# Substitutions in a nanobody designed against YdhL

The target is the Fe-S protein YdhL (DUF1289 family) from Comamonadaceae: MNFDEAEALAERAGTVQRTEGEVPSPCSSVCRMDRLSGFCEGCLRTIPEIAGWSKMEDDSRRQVWRAIELRAQAGIWRVPEATTGDHDA

The binder is a nanobody (VHH) with this starting sequence: EVQLVESGGGVVQPGGSLRLSCAASGSSISGLEMYWYRQAAGIERELIATIGDDGGTYYVDSVKGRFTISRDNSENTMYLQMNSLRAEDTGLYYCAAEIEARGVLGFYWGQGTLVTVSS

In silico complex, binder last:
């Protein structure tokens, strides 16, 4: 996931949350999980969110999109560089 | 103010057990997906377990079968039971959650609790 992809995903997530009717799947056909963050590199879902999607009601699906928006905007799909416990502030 | 606070870390021998707690304040954990991450010195922080609102869990391969994530919404606390601990499990353990407070969703981290597995 790069910054341009994250910005586009955040904009789409905002739109989906405001739209009535059927909630589209965030699936991007890129089903690769980032080992460190635990989010999908294409859609920023977690594995439980992906696995449970088909059984969710629309309200729960919108909450997943709301979480996607937060993840994209807060940049948590980027993993911090390695830290040493002694000298980070 | 929303806070997550980890506890239960300590020094333990290989093969031993520890139970970590993540207590939330300023908001309920009910309805939340919550996470445990760990970070060894000089290595990136990595996800190790996730628990959903419905109780669904996910574990990375390195801890599957040894660690159990759980939650107690009435105590507003998430737990990580760590069994059969190994030296490579040494590190800082962080809880995290996406928490809604006053209508605003945010991503929150605890301060970390240190687990040392040494003979």
């Amino acid at each position: 996931m790069n910054f341009d992809e994250a910005e586009a995903l955040a904009e789409r997530a905002g739109t989906v949350q405001r739209t009535e009717g059927e909630v589209p799947s965030p699936c991007s056909s890129v089903c690769r999980m980032d080992r460190l963050s635990g989010f999908c590199e294409g859609c920023l879902r977690t594995i439980p969110e992906i696995a449970g999607w088909s059984k969710m009601e629309d309200d729960s699906r919108r909450q997943v999109w709301r979480a996607i928006e937060l993840r994209a905007q807060a940049g948590i799909w980027r993993v911090p560089e390695a830290t040493t416990g002694d000298h980070d502030a | 103010e929303v806070q997550l606070v980890e506890s239960g870390g300590g020094v333990v021998q290989p093969g031993g057990s520890l139970r970590l707690s993540c207590a939330a304040s300023g908001s309920s954990i009910s309805g939340l997906e919550m996470y445990w991450y760990r970070q060894a010195a000089g290595i990136e922080r990595e996800l190790i377990a996730t628990i959903g609102d419905d109780g669904g869990t996910y574990y990375v391969d390195s801890v599957k079968g040894r660690f159990t994530i759980s939650r107690d919404n009435s105590e507003n606390t998430m737990y990580l039971q760590m069994n059969s601990l190994r030296a490579e499990d040494t590190g800082l353990y962080y809880c995290a959650a996406e928490i809604e407070a006053r209508g605003v969703l945010g991503f929150y981290w605890g301060q970390g609790t240190l687990v040392t597995v040494s003979s």

Every structure here, and every verdict on binding, comes from computation rather than measurement. Residues are numbered sequentially along each chain, not by an antibody scheme.

The site combines loops and helices. In the starting model, the nanobody's framework residues Y37, E44, E46 and L47 meet the target loop running from R35 to G38. CDR1 lies against target T46, E49 and R71, and CDR2 against target I47 and P48. CDR3 covers a patch where the positively charged target R66 and R71 sit beside the nonpolar L70 and I76.

Each design is made from, and compared with, the best sequence so far, called the parent sequence.

## Design 1: E33V

Binder E33, in CDR1, hydrogen-bonds to target T46 and rests against both T46 and the like-charged target E49. Replacing it with valine is expected to hurt badly, so the parent sequence stays. The model finds no reliable placement for the variant. Valine removes a possible repulsion but also the hydrogen bond, which may matter more in this sequence.

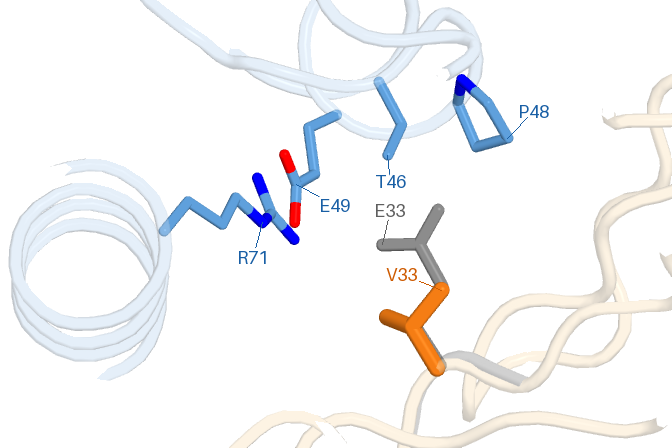
E33V placed on the parent's pose near target T46, P48, E49 and R71, with the old side chain gray, the new one orange and target residues blue. These views use one predicted model apiece and draw its polar contacts as dashes; some don't hold up in repeat predictions, and the text doesn't count them.

## Design 2: L32S

Binder L32, also in CDR1, has no consistent contact with the target. With serine here the design ranks higher and becomes the parent sequence. S32 makes no consistent contact either, while binder E33 loses its contacts with target T46, and binder T50 loses its packing against target P48. These changes do not explain the gain, though an effect on the shape of CDR1 is possible.

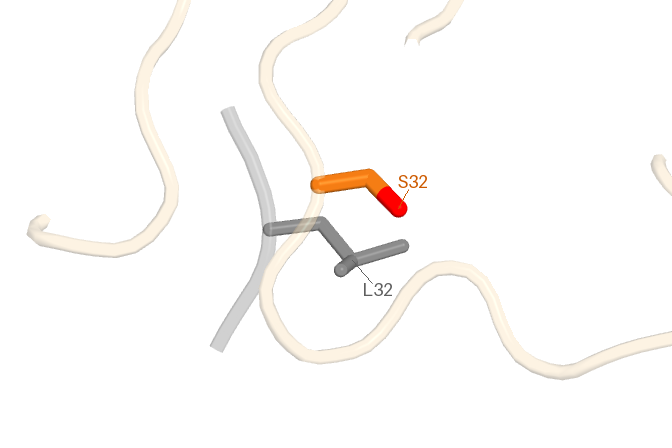
L32S, with no target residue near enough to be drawn.

## Design 3: E33I

Binder E33 now sits near the negative charge of target E49 without its former hydrogen bond. Isoleucine has a positive predicted effect and is carried forward. I33 only grazes target E49 and R71, so relief of charge repulsion is a likelier reason than new packing. Valine removes the same charge in design 1, which suggests that the benefit depends on the surrounding sequence, here S32.

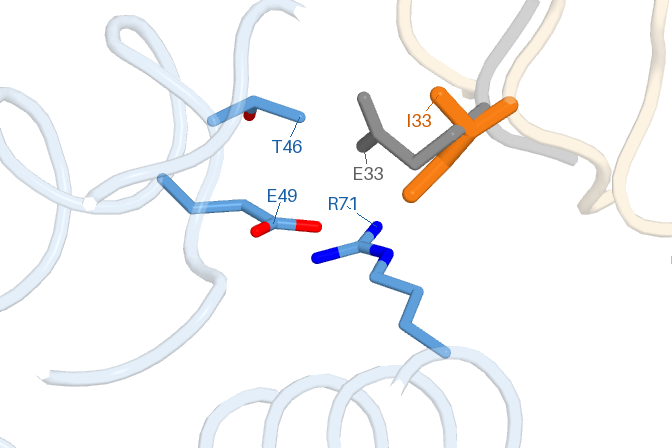
E33I beside target T46, E49 and R71.

## Design 4: D53P

Proline replaces binder D53, a CDR2 residue with no lasting target contact. The ranking hardly moves, and the substitution is not kept. P53 also stays clear of the target, and a contact gained between binder E44 and target V79 brings no evident benefit. The loop seems to tolerate proline's restricted backbone.

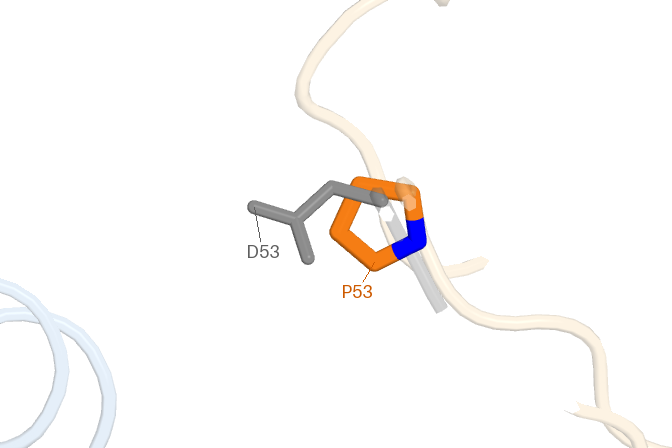
D53P, with no target residue within drawing distance.

## Design 5: Y58F

Binder Y58, in CDR2, lies against target I47 and P48. Phenylalanine, which lacks only the hydroxyl, leaves predicted binding about the same, and the parent sequence is retained. F58 touches the same two residues, so the hydroxyl appears to contribute little.

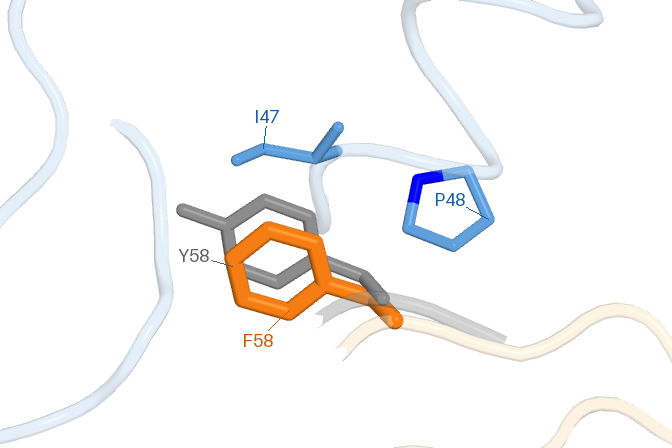
Y58F beside target I47 and P48.

## Design 6: E98Y

Binder E98, in CDR3, forms a salt bridge with target R71 and leans on target L70. The tyrosine variant ranks far lower and is dropped. It has no dependable bound pose. Loss of the charge pair is a likely cause, and the bulky ring may also fit poorly.

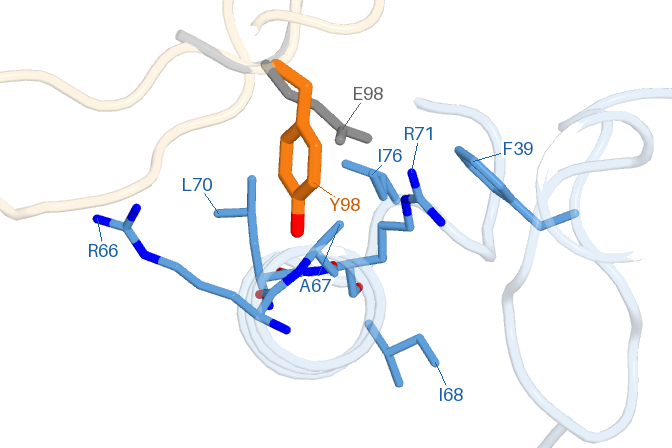
E98Y placed on the parent's pose, among target residues including R66, L70 and R71.

## Design 7: Y58I

Isoleucine replaces the ring of binder Y58 that covers target I47 and P48. This design is predicted to bind much more weakly, so tyrosine stays. The model cannot settle on a complex. Hydrophobicity alone seems insufficient: a flat aromatic ring can stack against proline in a way that a branched side chain cannot.

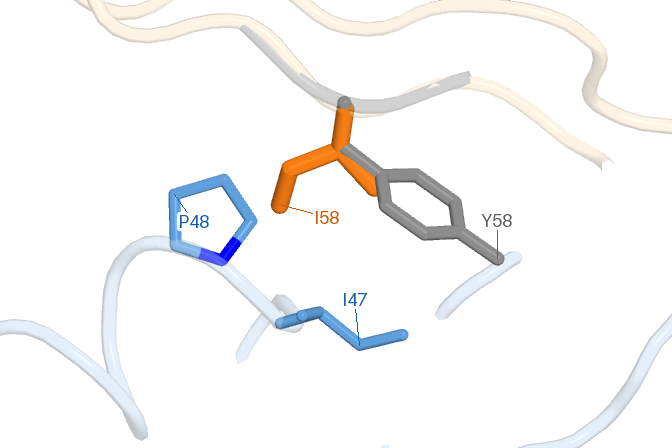
Y58I placed on the parent's pose, beside target I47 and P48.

## Design 8: Y35R + L105I + F107T

Binder Y35, in CDR1, touches target F39 and T46 and hydrogen-bonds to target R71. In CDR3, L105 contacts target R66 and L70, and F107 contacts target L70 and I76. The predicted effect of changing them to arginine, isoleucine and threonine is strongly negative, and none is kept.

No trustworthy pose emerges. Arginine would bring positive charge near target R71, and threonine would cover less nonpolar surface, but the three effects cannot be separated.

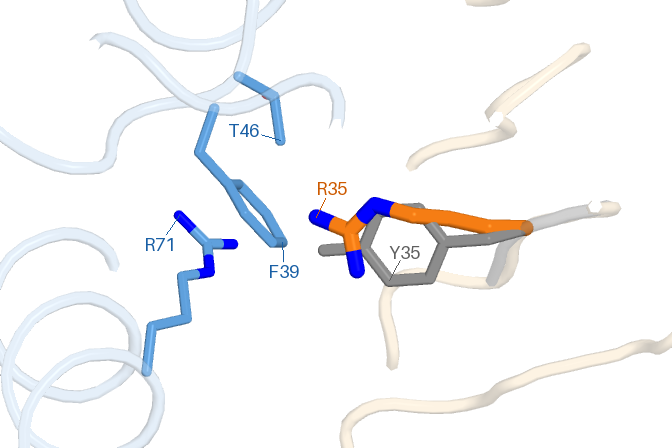
Y35R placed on the parent's pose, beside target F39, T46 and R71.

## Design 9: I33T + D53P + E98D

Binder I33 grazes target E49 and R71, D53 has no regular partner, and E98 pairs with target R71 while touching target L70. With threonine, proline and aspartate in their places, the design ranks far lower and is set aside. Its pose is uncertain. Since D53P alone is neutral, suspicion falls on the other two. Aspartate keeps the charge but is one carbon shorter and may not reach target R71.

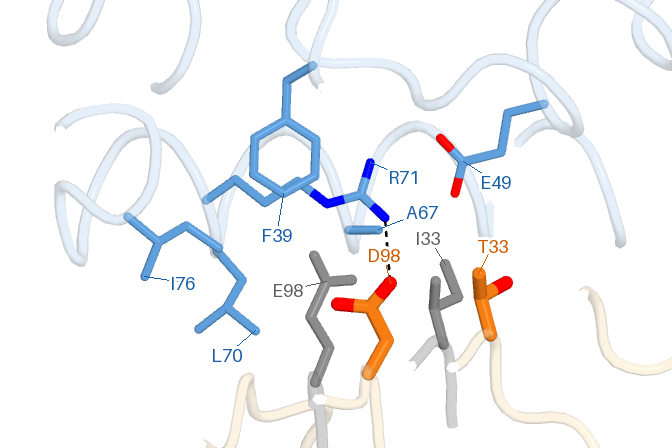
E98D and I33T, with target residues including E49, L70 and R71.

## Design 10: I33T + G52D + G56S

Threonine again replaces the lightly contacting binder I33, while two CDR2 glycines without stable target contacts become aspartate and serine. The predicted effect is neutral, leaving the parent sequence in place. T33 brushes target E49, D52 rests against target P48, and S56 just reaches that proline. An added contact therefore need not improve a design. The tolerance of T33 here also points toward E98D as the problem in design 9.

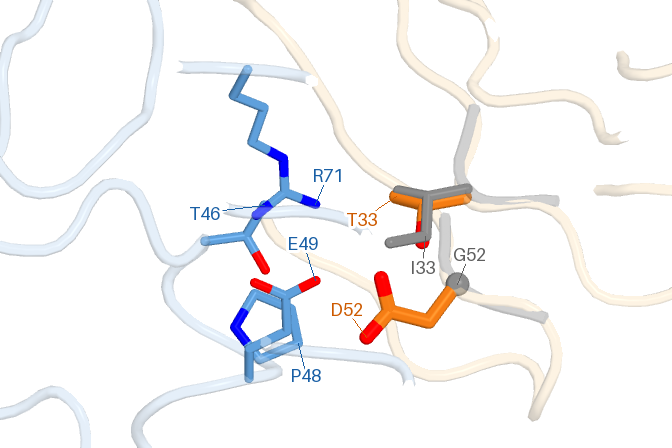
G52D and I33T, with target T46, P48, E49 and R71.

## Design 11: Y58L

Leucine takes the place of binder Y58 over target I47 and P48. The substitution is expected to hurt greatly and is not adopted. As with isoleucine, no reliable complex is modelled, strengthening the inference that this surface favors an aromatic ring.

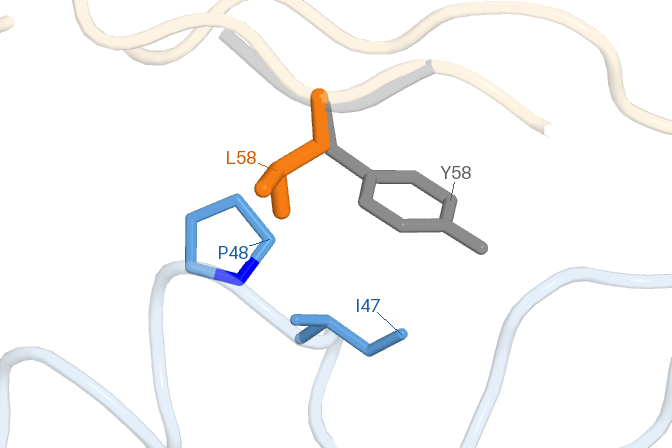
Y58L placed on the parent's pose, beside target I47 and P48.

## Design 12: I33G + E98D + L105M

Glycine removes the binder side chain near target E49, aspartate shortens the partner of target R71, and methionine replaces the leucine on target R66 and L70. Predicted binding is far weaker, so the parent sequence stands. The variant cannot be placed with confidence. E98D is shared with design 9 and is again a suspect, although the flexibility of glycine or methionine could contribute.

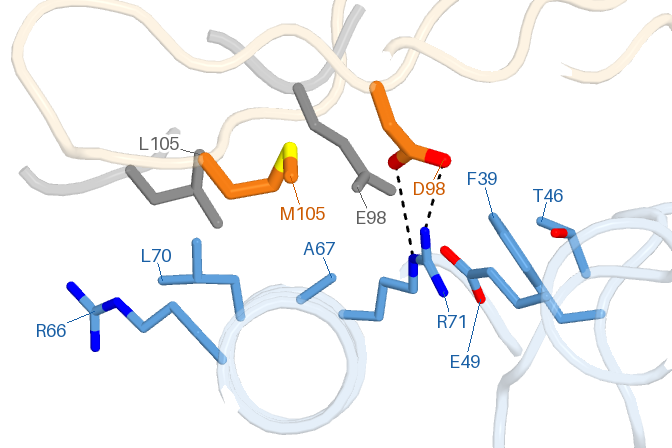
E98D and L105M, with target residues including R66, L70 and R71.

## Design 13: Y58R

Binder Y58, against the nonpolar target I47 and P48, becomes a charged arginine. The design ranks far lower and is discarded. The nanobody adopts a different pose, with R58 against target R35, L36 and G38. Arginine probably suits the original patch poorly, and the new contacts do not appear to compensate.

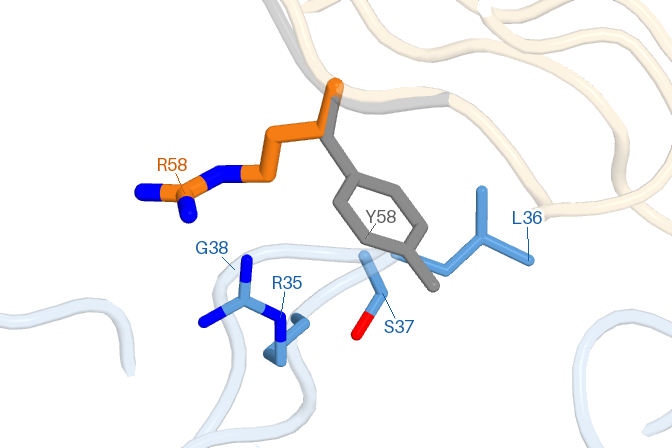
Y58R with the old binder laid onto the new pose, beside target R35, L36, S37 and G38.

## Design 14: I33V + D53P + E100D

Binder I33 lightly touches target E49 and R71, D53 lacks a steady contact, and E100 in CDR3 both packs against target R66 and forms a salt bridge with it. The variant with valine, proline and aspartate is predicted to bind more tightly, and all three enter the parent sequence.

V33 keeps the light contacts, P53 gains none, and D100 retains the salt bridge without the packing. The contacts offer no clear explanation, and no single substitution can take the credit. Valine at 33, so costly in design 1, is evidently acceptable in this background.

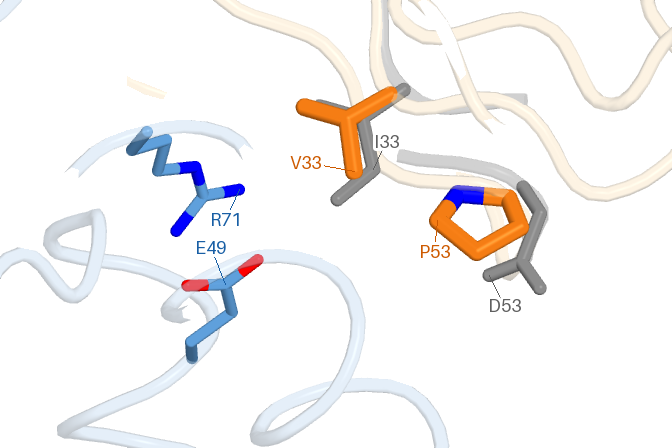
I33V and D53P, with target E49 and R71.

## Design 15: E98M

Methionine replaces binder E98, which still contacts target L70 and R71. The predicted effect is large and negative, and glutamate stays. No convincing pose is found. Methionine has similar reach but no charge, suggesting that filling the space cannot replace the salt bridge.

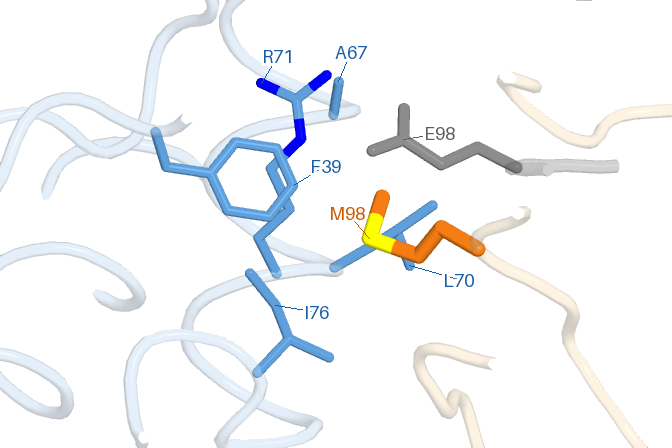
E98M among target F39, A67, L70, R71 and I76.

## Design 16: F107M

Binder F107 covers target L70 and I76. Changing it to methionine is expected to hurt severely, so the parent sequence is unchanged. The model yields no secure placement. A flexible nonpolar chain may be a poor substitute for a broad, rigid ring. This position could also account for some of the loss in design 8.

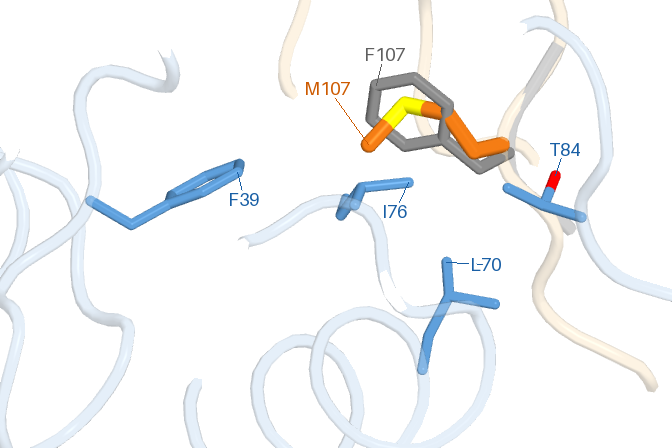
F107M placed on the parent's pose, near target F39, L70, I76 and T84.

## Design 17: V33T + G56S + D100E

Binder V33 grazes target E49 and R71, G56 now just reaches target P48, and D100 pairs with target R66. With threonine, serine and glutamate, the design ranks about level with the parent sequence and does not replace it. Each new residue keeps its predecessor's contacts. Either acid at position 100 appears able to reach target R66.

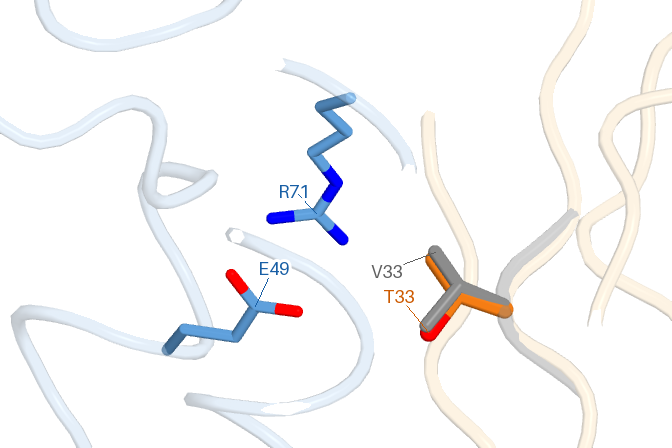
V33T beside target E49 and R71.

## Design 18: E98V

Valine replaces binder E98 beside target L70 and R71. The variant is predicted to bind far more weakly and is not kept. Its bound pose is unresolved. Valine has neither the charge nor the length of glutamate, consistent with a need for both.

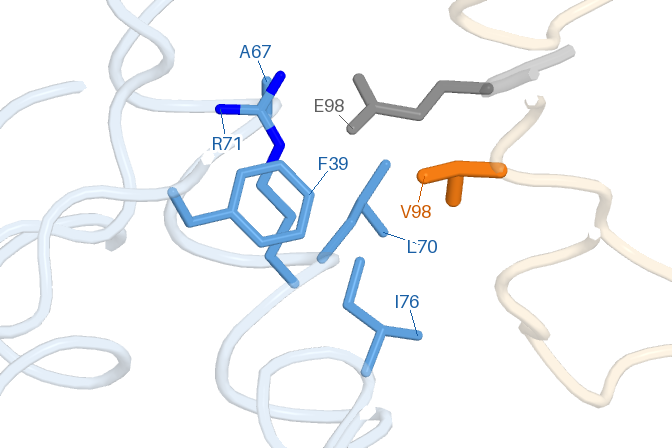
E98V among target F39, A67, L70, R71 and I76.

## The final sequence

Design 14 is the best overall and ranks far above the start, from which it differs by L32S + E33V + D53P + E100D. Its interface is modelled with confidence.

Its sequence is: EVQLVESGGGVVQPGGSLRLSCAASGSSISGSVMYWYRQAAGIERELIATIGPDGGTYYVDSVKGRFTISRDNSENTMYLQMNSLRAEDTGLYYCAAEIDARGVLGFYWGQGTLVTVSS

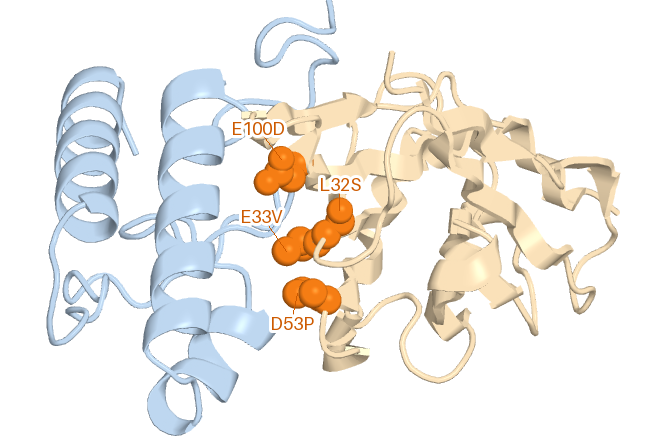
The whole final complex, with the target pale blue, the binder pale orange and side chains that differ from the start as orange spheres.

## What YdhL wants from a binder

The predictions favor acidic side chains facing the target's two helical arginines. Binder position 98 needs glutamate opposite target R71: tyrosine, methionine and valine rank far lower, as do both combinations containing aspartate. Position 100, opposite target R66, accepts either acid.

They also favor aromatic rings on the nonpolar patches. Binder position 58 takes tyrosine or phenylalanine against target I47 and P48, while isoleucine, leucine and arginine are best avoided. Position 107 prefers phenylalanine to methionine over target L70 and I76. Binder Y35 and L105 are sensible to retain, though neither is changed alone.

The final model also uses binder Y37, E44, E46 and L47 along the target loop from R35 to G38. Binder G103, Y108 and W109 meet target R66, H87 and A82, respectively. The preferences of these positions remain untested.

At the margin, the predictions favor serine over leucine at binder position 32. With that serine present, they favor an uncharged residue such as isoleucine, valine or threonine at position 33, avoiding a negative charge beside target E49.